Antibody Fv variants against a Pseudomonas phasin family protein

The target was a phasin family protein from Pseudomonas.

Target sequence: MTTDRLSLLQFEHLSLRPAAASQFALSLTALEQLSLPERYAVRAAQYLGDMAEAENRQQLAVAKEQSIGFSQGLLTAAVFENTLAKKLDEVFDDAFTRAQAQLPQ

Starting Fv, with the heavy and light chains each numbered sequentially: VH: QVQLVQSGAEVKKPGSSVKVSCKASGGSIEYYYMHWVRQAPGQGLEYLGYIGTLRDSINYNEKFKGRVTITADKSTSTAYMELSSLRSEDTAVYYCAREGPKRGSGLMGYWGQGTMVTVSS VL: DVVMTQSPLSLPVTLGQPASISCRSSQSLLYMDGNTYLYWFQQRPGQSPRRLIYKVSNLDSGVPDRFSGSGSGTDFTLKISRVEAEDVGVYYCMQAIYLPYTFGQGTKLEIK

A model of the two together, with the target as the first chain:
Amino acid sequence: MTTDRLSLLQFEHLSLRPAAASQFALSLTALEQLSLPERYAVRAAQYLGDMAEAENRQQLAVAKEQSIGFSQGLLTAAVFENTLAKKLDEVFDDAFTRAQAQLPQ
Amino acid sequence: QVQLVQSGAEVKKPGSSVKVSCKASGGSIEYYYMHWVRQAPGQGLEYLGYIGTLRDSINYNEKFKGRVTITADKSTSTAYMELSSLRSEDTAVYYCAREGPKRGSGLMGYWGQGTMVTVSS
Amino acid sequence: DVVMTQSPLSLPVTLGQPASISCRSSQSLLYMDGNTYLYWFQQRPGQSPRRLIYKVSNLDSGVPDRFSGSGSGTDFTLKISRVEAEDVGVYYCMQAIYLPYTFGQGTKLEIK
């Protein structure tokens, strides 16, 4: 029995704005390149989705702070090496930047 | 409202192919997944697979491996399902379905009217 | 494939009385994101399926509140508090976490 984990996460977010769906799809593609174990990939995808769906700067900031705590926690617990944690942070940073550019001032 | 309008009924011979279309009206397919489900006469529902055009995401039920092809044309908001090497057991109504409008509601919130495909010699 | 088992398969009900349909999955439908991917569909005679309930207990727009869903893990229930004539049809549960997605056999609800 197989699961389409990242497609499933896309289904969770696809009934949103077209721009949010496009941003989330880009972030999922970048996340897949890291080949994270599923339990971490699922949580990371949730933060990426929250960034893509953010309707204001406060929502976006919350999602970003959660992503930072997530990556630092995994680094502290020695789940990730520094290289992998940095690559994950780059995926989060890119998603944040794209989402921020779409928000009204 | 989004409406999914499918192509008309078809009568096919064993060994041939059928291609069913599903056009989204009042909405786009570009940012959504389109699913295909079939129902043999008097029977339950059986999942065939999906296409998501934004990331070129495609999945087929392995029971139909090599016989099913799912495609989409974003410019016409139309998805297609083609089933080859038809057998009498493939006689069924074929449905397309798209996820619903609500965030988090998931898949198959909108359904096409169905396309009857009859395979007989 | 995940096997979805419904009971009963035939459900004759008197108008105005409650109805209950059970659905059991061969594997837990709780995913590590905290969601449970169990759906209910209604198919009236001669019509396409219509989604009634998503993710166990959430009613779709336009679905009367006499319908409710409950359950967790592998055991799920669809309830109709007072059956009306328009409720005649076949009801399917579906899991949407393991590909291929799979449906229960269907429960045919009839007015007796």

Every structure and outcome described here was predicted by a model, and none was measured.

1. The first step applied light L99R and light Y101V, both in CDR-L3, to the starting design, which served as the reference. Light L99 had rested against target D4, and light Y101 had grazed target F11. Swapping in the pair left a weaker predicted binder, so the reference stood. The variant could not be placed reliably on the target, and neither edit could be singled out as the cause.

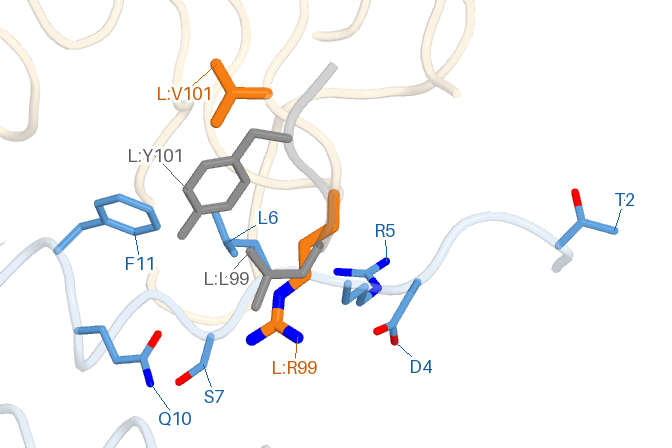
Light L99R and Y101V near target D4, R5 and F11, with old side chains in gray, new ones in orange and target residues in blue. These views use one predicted model apiece and draw its polar contacts as dashes; the text goes by what most predictions agree on, which may be fewer bonds.

2. Heavy Y50S shortened a CDR-H2 tyrosine that had hydrogen-bonded to D4, a loop residue of the target. Predicted binding suffered, and the edit was dropped. No dependable structure emerged, but serine keeps a hydroxyl with very little carbon behind it and may have left this spot underfilled.

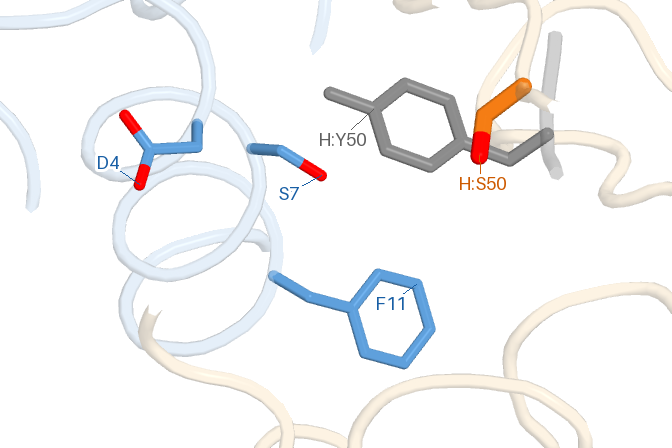
Heavy Y50S beside target D4, S7 and F11.

3. Heavy L107I in CDR-H3 came with light A96V in CDR-L3. The leucine had leaned on target F11, while the alanine had made no lasting contact. This variant's computed binding was weaker than that of the reference, which was retained. Heavy I107 had no steady partner, light V96 only brushed target L8, and heavy L54 lost target A21. Both new side chains branch close to the backbone, and either may have fitted awkwardly.

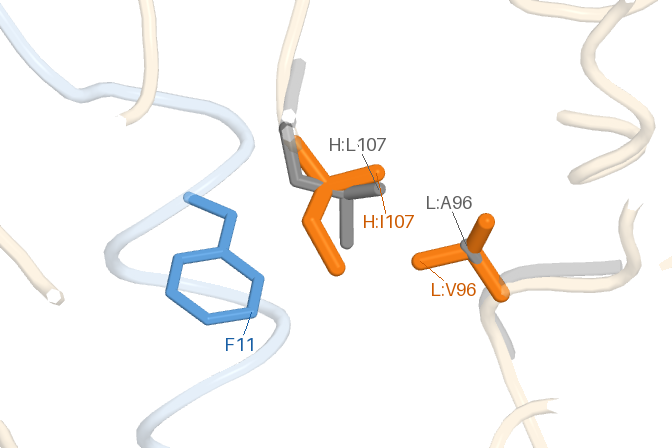
Heavy L107I and light A96V with target F11.

4. This step combined heavy R55F and light M32W. Heavy R55, in CDR-H2, had lain against target A25 and L28, hydrogen-bonded to T29 and formed a salt bridge with E32. Light M32, in CDR-L1, had covered target E38, R39 and V42. The variant was expected to bind far more weakly than the reference and was set aside. Its position on the target was uncertain. Phenylalanine cannot supply arginine's polar bonds, and tryptophan may have been too bulky, but the effects were not separated.

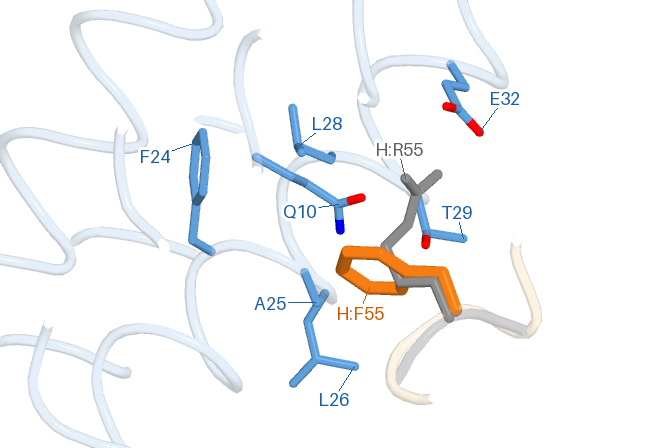
Heavy R55F near target A25, L28, T29 and E32, with the variant laid onto the reference pose.

5. Light Y31D replaced a CDR-L1 tyrosine that had touched target R5 and V42 and hydrogen-bonded to E38. Swapping in aspartate made the Fv a far weaker binder in the prediction, so tyrosine stayed. No trustworthy pose was obtained. The ring had linked parts of the target distant in sequence, which a short side chain probably could not do, and a negative charge near target E38 may have added to the cost.

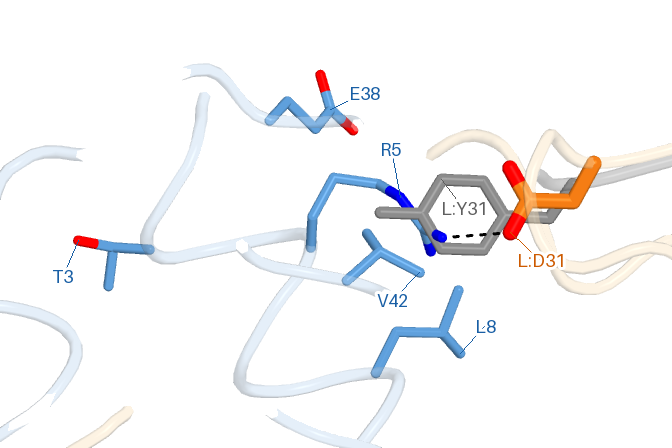
Light Y31D among target R5, E38 and V42.

6. Heavy Y50F removed the hydroxyl from the tyrosine bonded to target D4, while light Y31R replaced the ring lying against target R5 and V42 and bonded to E38. Modelled binding suffered greatly, and neither edit was kept. With no reliable pose, the contacts offered no explanation. The loss of light Y31, costly by itself in step 5, was a plausible contributor.

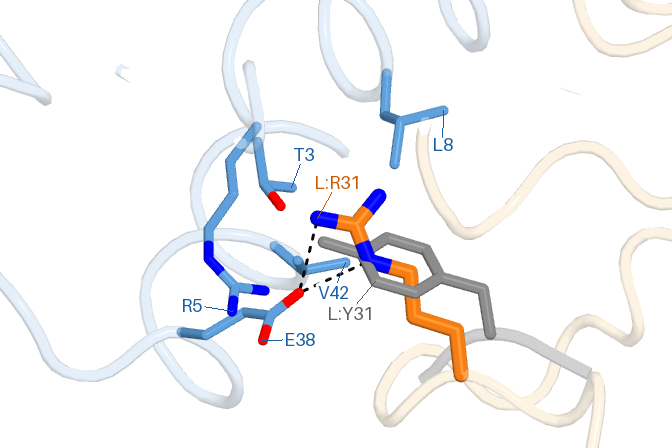
Light Y31R near target R5, L8, E38 and V42.

7. Light L99V trimmed the leucine that had rested on target D4. Predicted binding for this variant was about on par with that of the reference, which remained in place. The valine made only glancing contact with target T3, suggesting that the leucine's packing against D4 had contributed little.

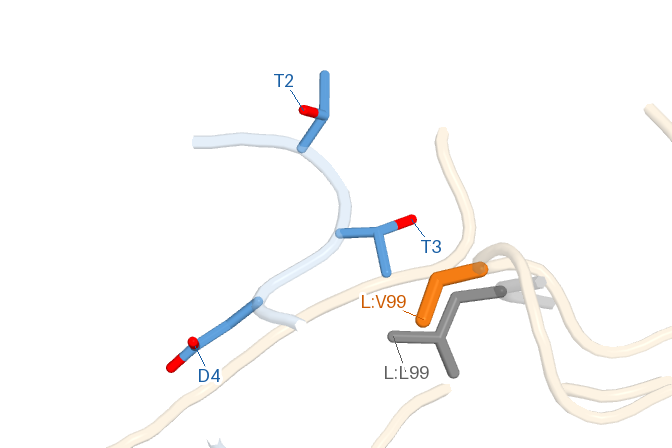
Light L99V beside target T2, T3 and D4.

8. Heavy E99R reversed the charge of a CDR-H3 residue with no steady target contact, and light M32Y replaced the methionine over target E38, R39 and V42. The variant was expected to bind more tightly and became the reference. Heavy R99 lay against target E12 and hydrogen-bonded to the backbone of F11, E12 and L14, while light Y32 kept the methionine's partners. Heavy L54 gained target F11, light I97 gained target R5, and light Y37 moved from target E12 to L9, although light K55 lost its salt bridge to E12. Arginine plausibly suited the exposed carbonyls where the target helix ends, but neither edit was tested alone.

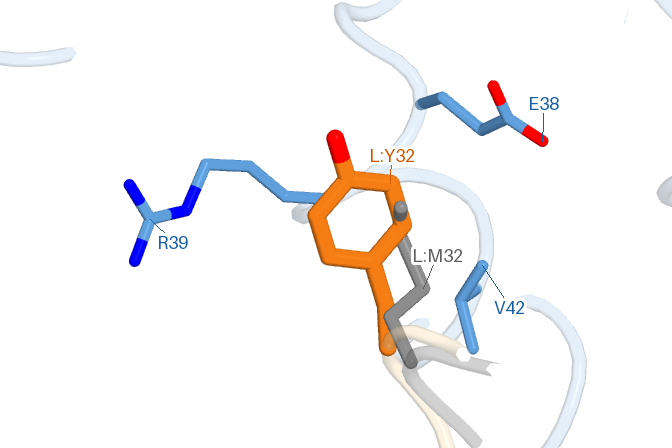
Light M32Y against target E38, R39 and V42.

9. Light Y31K replaced the tyrosine that now contacted target R5, L9, E38 and V42, with a hydrogen bond to E38. Putting lysine there left a far weaker predicted binder, and the reference was unchanged. The model found no convincing placement. Lysine could in principle pair with target E38, but a flexible charged chain apparently could not stand in for the broad face of a ring.

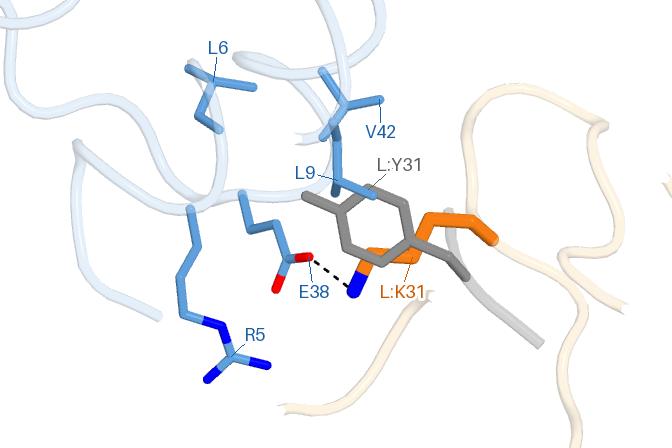
Light Y31K among target R5, L9, E38 and V42.

10. Heavy R55Y exchanged an arginine that had hydrogen-bonded to target S7 and T29, lain along F11, A25 and L28, and paired with E32. Computed binding suffered, so arginine was retained. The tyrosine lay against target T3 and S7 instead. Neighboring contacts shifted too: heavy L54 lost target A21, for example, and heavy H35 gained a hydrogen bond to target E12. The site probably favored arginine because its long stem met nonpolar residues while its charged tip reached the acid.

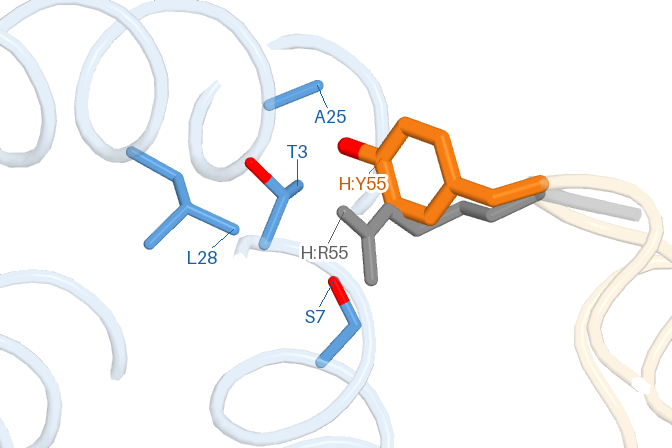
Heavy R55Y with target T3, S7, A25 and L28, the old binder laid onto the new pose.

11. Heavy Y33F in CDR-H1 was paired with heavy Y50T. Heavy Y33 had hydrogen-bonded to target S7 and touched L8 and F11, and heavy Y50 had also met target L8. This variant's modelled binding roughly matched that of the reference, and the edits were not carried forward. Heavy F33 covered target S7, L8 and F11, and heavy T50 still reached L8, though light Y31 and I97 lost target R5. The preserved nonpolar packing may have mattered more than the hydrogen bond to S7.

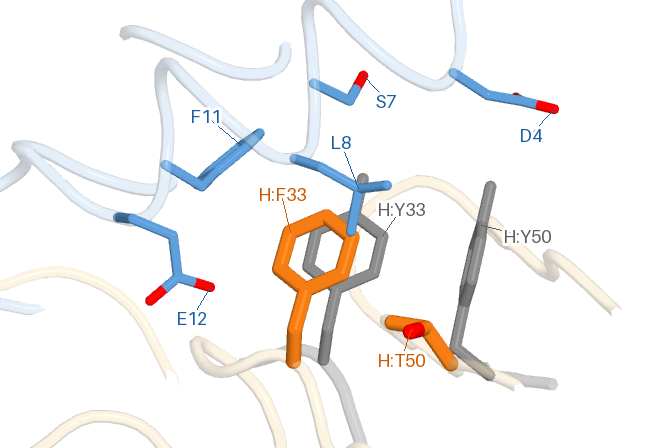
Heavy Y33F and Y50T near target S7, L8 and F11.

12. Heavy N59S changed a CDR-H2 residue with no regular partner, and heavy G104L added a side chain in CDR-H3 where glycine had skimmed target H13. The pair was expected to bind more weakly than the reference and was dropped. Heavy L104 pressed against target H13 and made a backbone-to-backbone hydrogen bond with it, while light I97 lost target R5. These contacts did not clearly explain the result, though the loop may have needed glycine's flexibility.

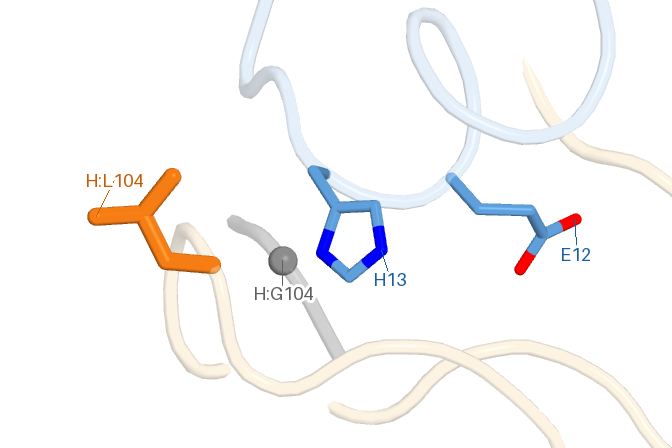
Heavy G104L beside target E12 and H13.

13. Heavy G52F placed a ring at a CDR-H2 position that had made no lasting target contact. Swapping in phenylalanine gave a far stronger predicted binder, which became the reference. The ring settled against target F11. Heavy Y33 gained packing with target S7 and a hydrogen bond to the backbone of L8, while light Y31 lost target R5. The edit probably filled an empty space beside target F11 and buried more of its hydrophobic surface.

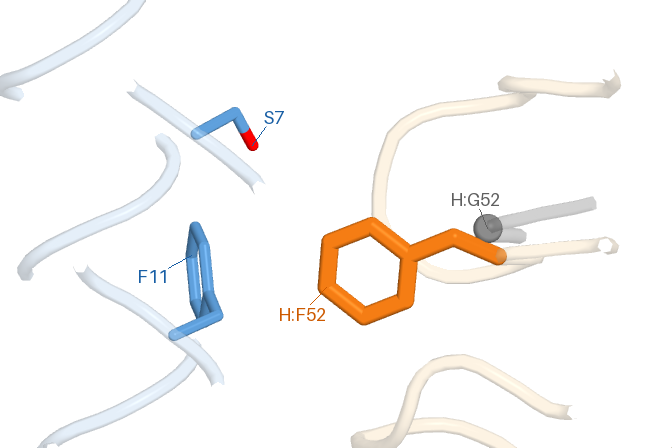
Heavy G52F with target S7 and F11.

14. Heavy Y33P and heavy L107P put prolines into CDR-H1 and CDR-H3. The tyrosine had spanned target S7, L8, F11 and E12, hydrogen-bonding to S7 and the L8 backbone, and the leucine had touched target E12. Predicted binding suffered severely, and the reference held. Both prolines met target E12, and heavy P33 also met L8, but heavy R99 lost target L16 and its bond to the E12 backbone. New contacts from heavy R103 to target S15 and light Y31 to target R5 evidently did not compensate. The missing ring, proline's constraint on the backbone, or both could have been responsible.

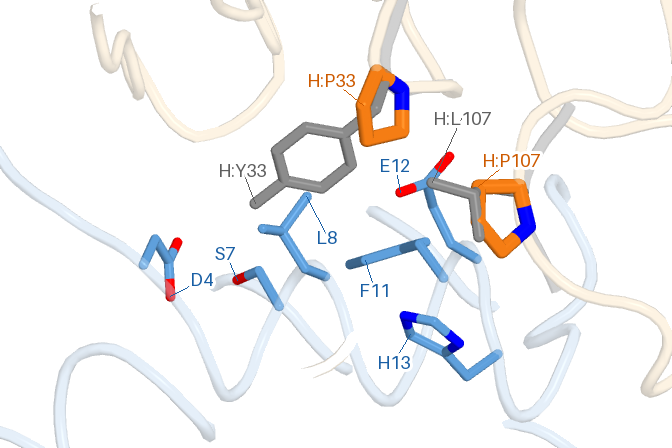
Heavy Y33P and L107P near target S7, L8, F11 and E12.

15. Heavy Y32R replaced a CDR-H1 tyrosine that had rested on target L16 and hydrogen-bonded to its backbone. Computed binding for this variant was stronger than that of the reference, which it replaced. Heavy R32 bonded to the backbone of target F11 and L14. Heavy R99 gave up target L16 and the F11 backbone, but gained hydrogen bonds to S15 and the H13 backbone. The arginines appeared to share the end of the helix, where free carbonyls tend to attract positively charged donors.

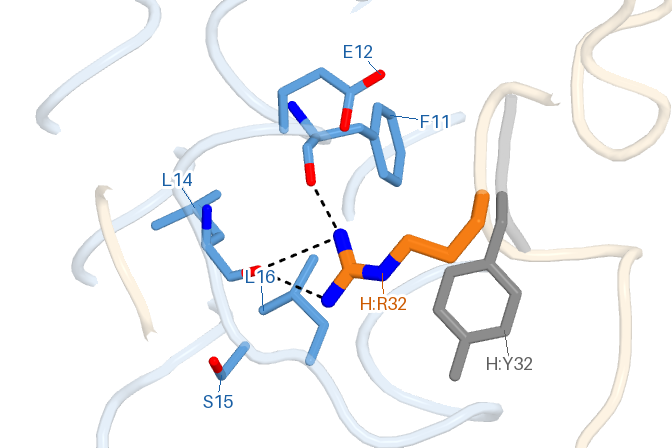
Heavy Y32R beside target F11, L14, S15 and L16.

16. Heavy Y33H came with heavy R103G in CDR-H3. The tyrosine had covered target S7, L8, F11 and E12, and the arginine had lain against target H13 and formed a salt bridge with E53. Weaker binding was expected of this variant, and it was not kept. Heavy H33 retained only target L8, and heavy G103 had no steady partner. Heavy G104 also lost its backbone bond to target H13, and light Y32 lost target V42. Either the smaller, more polar ring or the missing arginine could have accounted for the decline.

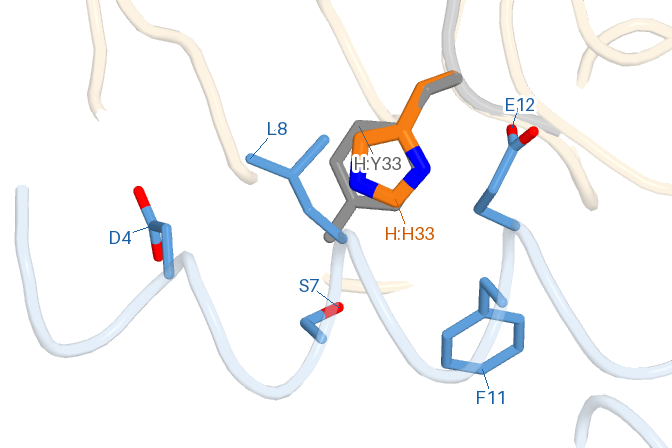
Heavy Y33H near target S7, L8, F11 and E12.

17. Heavy R103Y changed only the arginine that had reached target H13 and E53. Swapping in tyrosine left a weaker binder by prediction, so the reference stayed. The ring hydrogen-bonded to target H13 and rested against H13 and L14, and light K55 gained a bond to H13. However, the salt bridge was gone, heavy R99 lost its bond to target S15, and light Y32 lost target V42. Together with step 16, this suggested that a positive charge reaching target E53 was worth more than extra contact near H13.

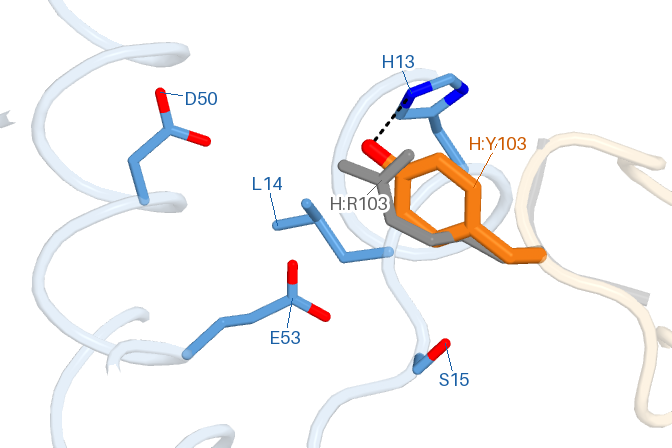
Heavy R103Y among target H13, L14, D50 and E53.

18. Light Y31R, now made alone, replaced the tyrosine that had contacted target R5, L9, E38 and V42 and hydrogen-bonded to E38. Modelled binding suffered, and the edit was dropped. The arginine formed a salt bridge with target E38 but sat near the like charge of target R5. Heavy Y50 lost target L8, light Y32 lost target V42, and light I97 lost target R5. As with aspartate and lysine, the likely cost was the ring's packing, perhaps compounded by repulsion at a site flanked by both charges.

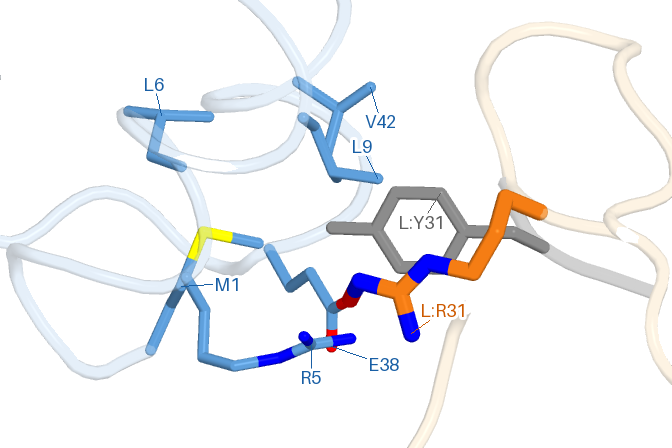
Light Y31R with target R5, L9, E38 and V42.

The best design overall was the reference from step 15, carrying heavy Y32R, G52F and E99R together with light M32Y. It was predicted to bind far better than the starting design, and its interface was modelled with confidence.

Final sequence: VH: QVQLVQSGAEVKKPGSSVKVSCKASGGSIEYRYMHWVRQAPGQGLEYLGYIFTLRDSINYNEKFKGRVTITADKSTSTAYMELSSLRSEDTAVYYCARRGPKRGSGLMGYWGQGTMVTVSS VL: DVVMTQSPLSLPVTLGQPASISCRSSQSLLYYDGNTYLYWFQQRPGQSPRRLIYKVSNLDSGVPDRFSGSGSGTDFTLKISRVEAEDVGVYYCMQAIYLPYTFGQGTKLEIK

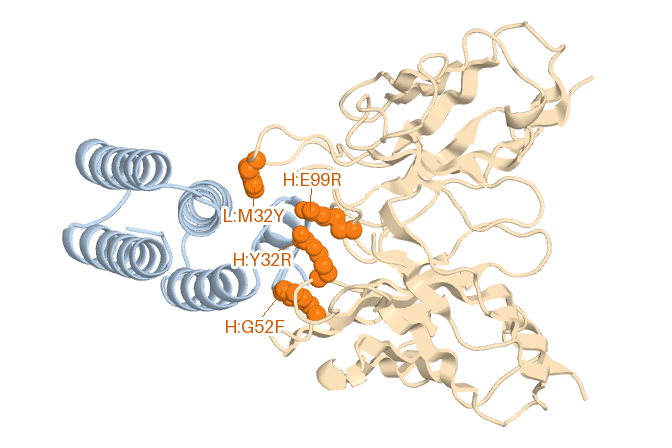
The whole final complex, with the target in pale blue, the binder in pale orange and the side chains that differ from the start as orange spheres.

The predictions favored a hydrophobic enclosure around target L8 and F11, built from aromatic rings at heavy 33 and 52 with leucine alongside at heavy 54. Phenylalanine at heavy 52 gave the largest gain. Where the target helix runs into the loop at L14 and S15, they favored arginines at heavy 32 and 99 as donors to the backbone, although the latter was introduced only together with light Y32. They also favored long, positive side chains at heavy 55 and 103, reaching target E32 and E53 respectively. On the light chain, they favored tyrosine at 31, spanning target R5, L9, E38 and V42.

Valine at light 99 was tolerated, as was heavy F33 combined with heavy T50. The predictions argued against charged residues at light 31, aromatic replacements for heavy R55 or R103, and serine at heavy 50. On the less certain evidence of paired edits, they also argued against histidine or proline at heavy 33 and against replacing heavy G104 or L107.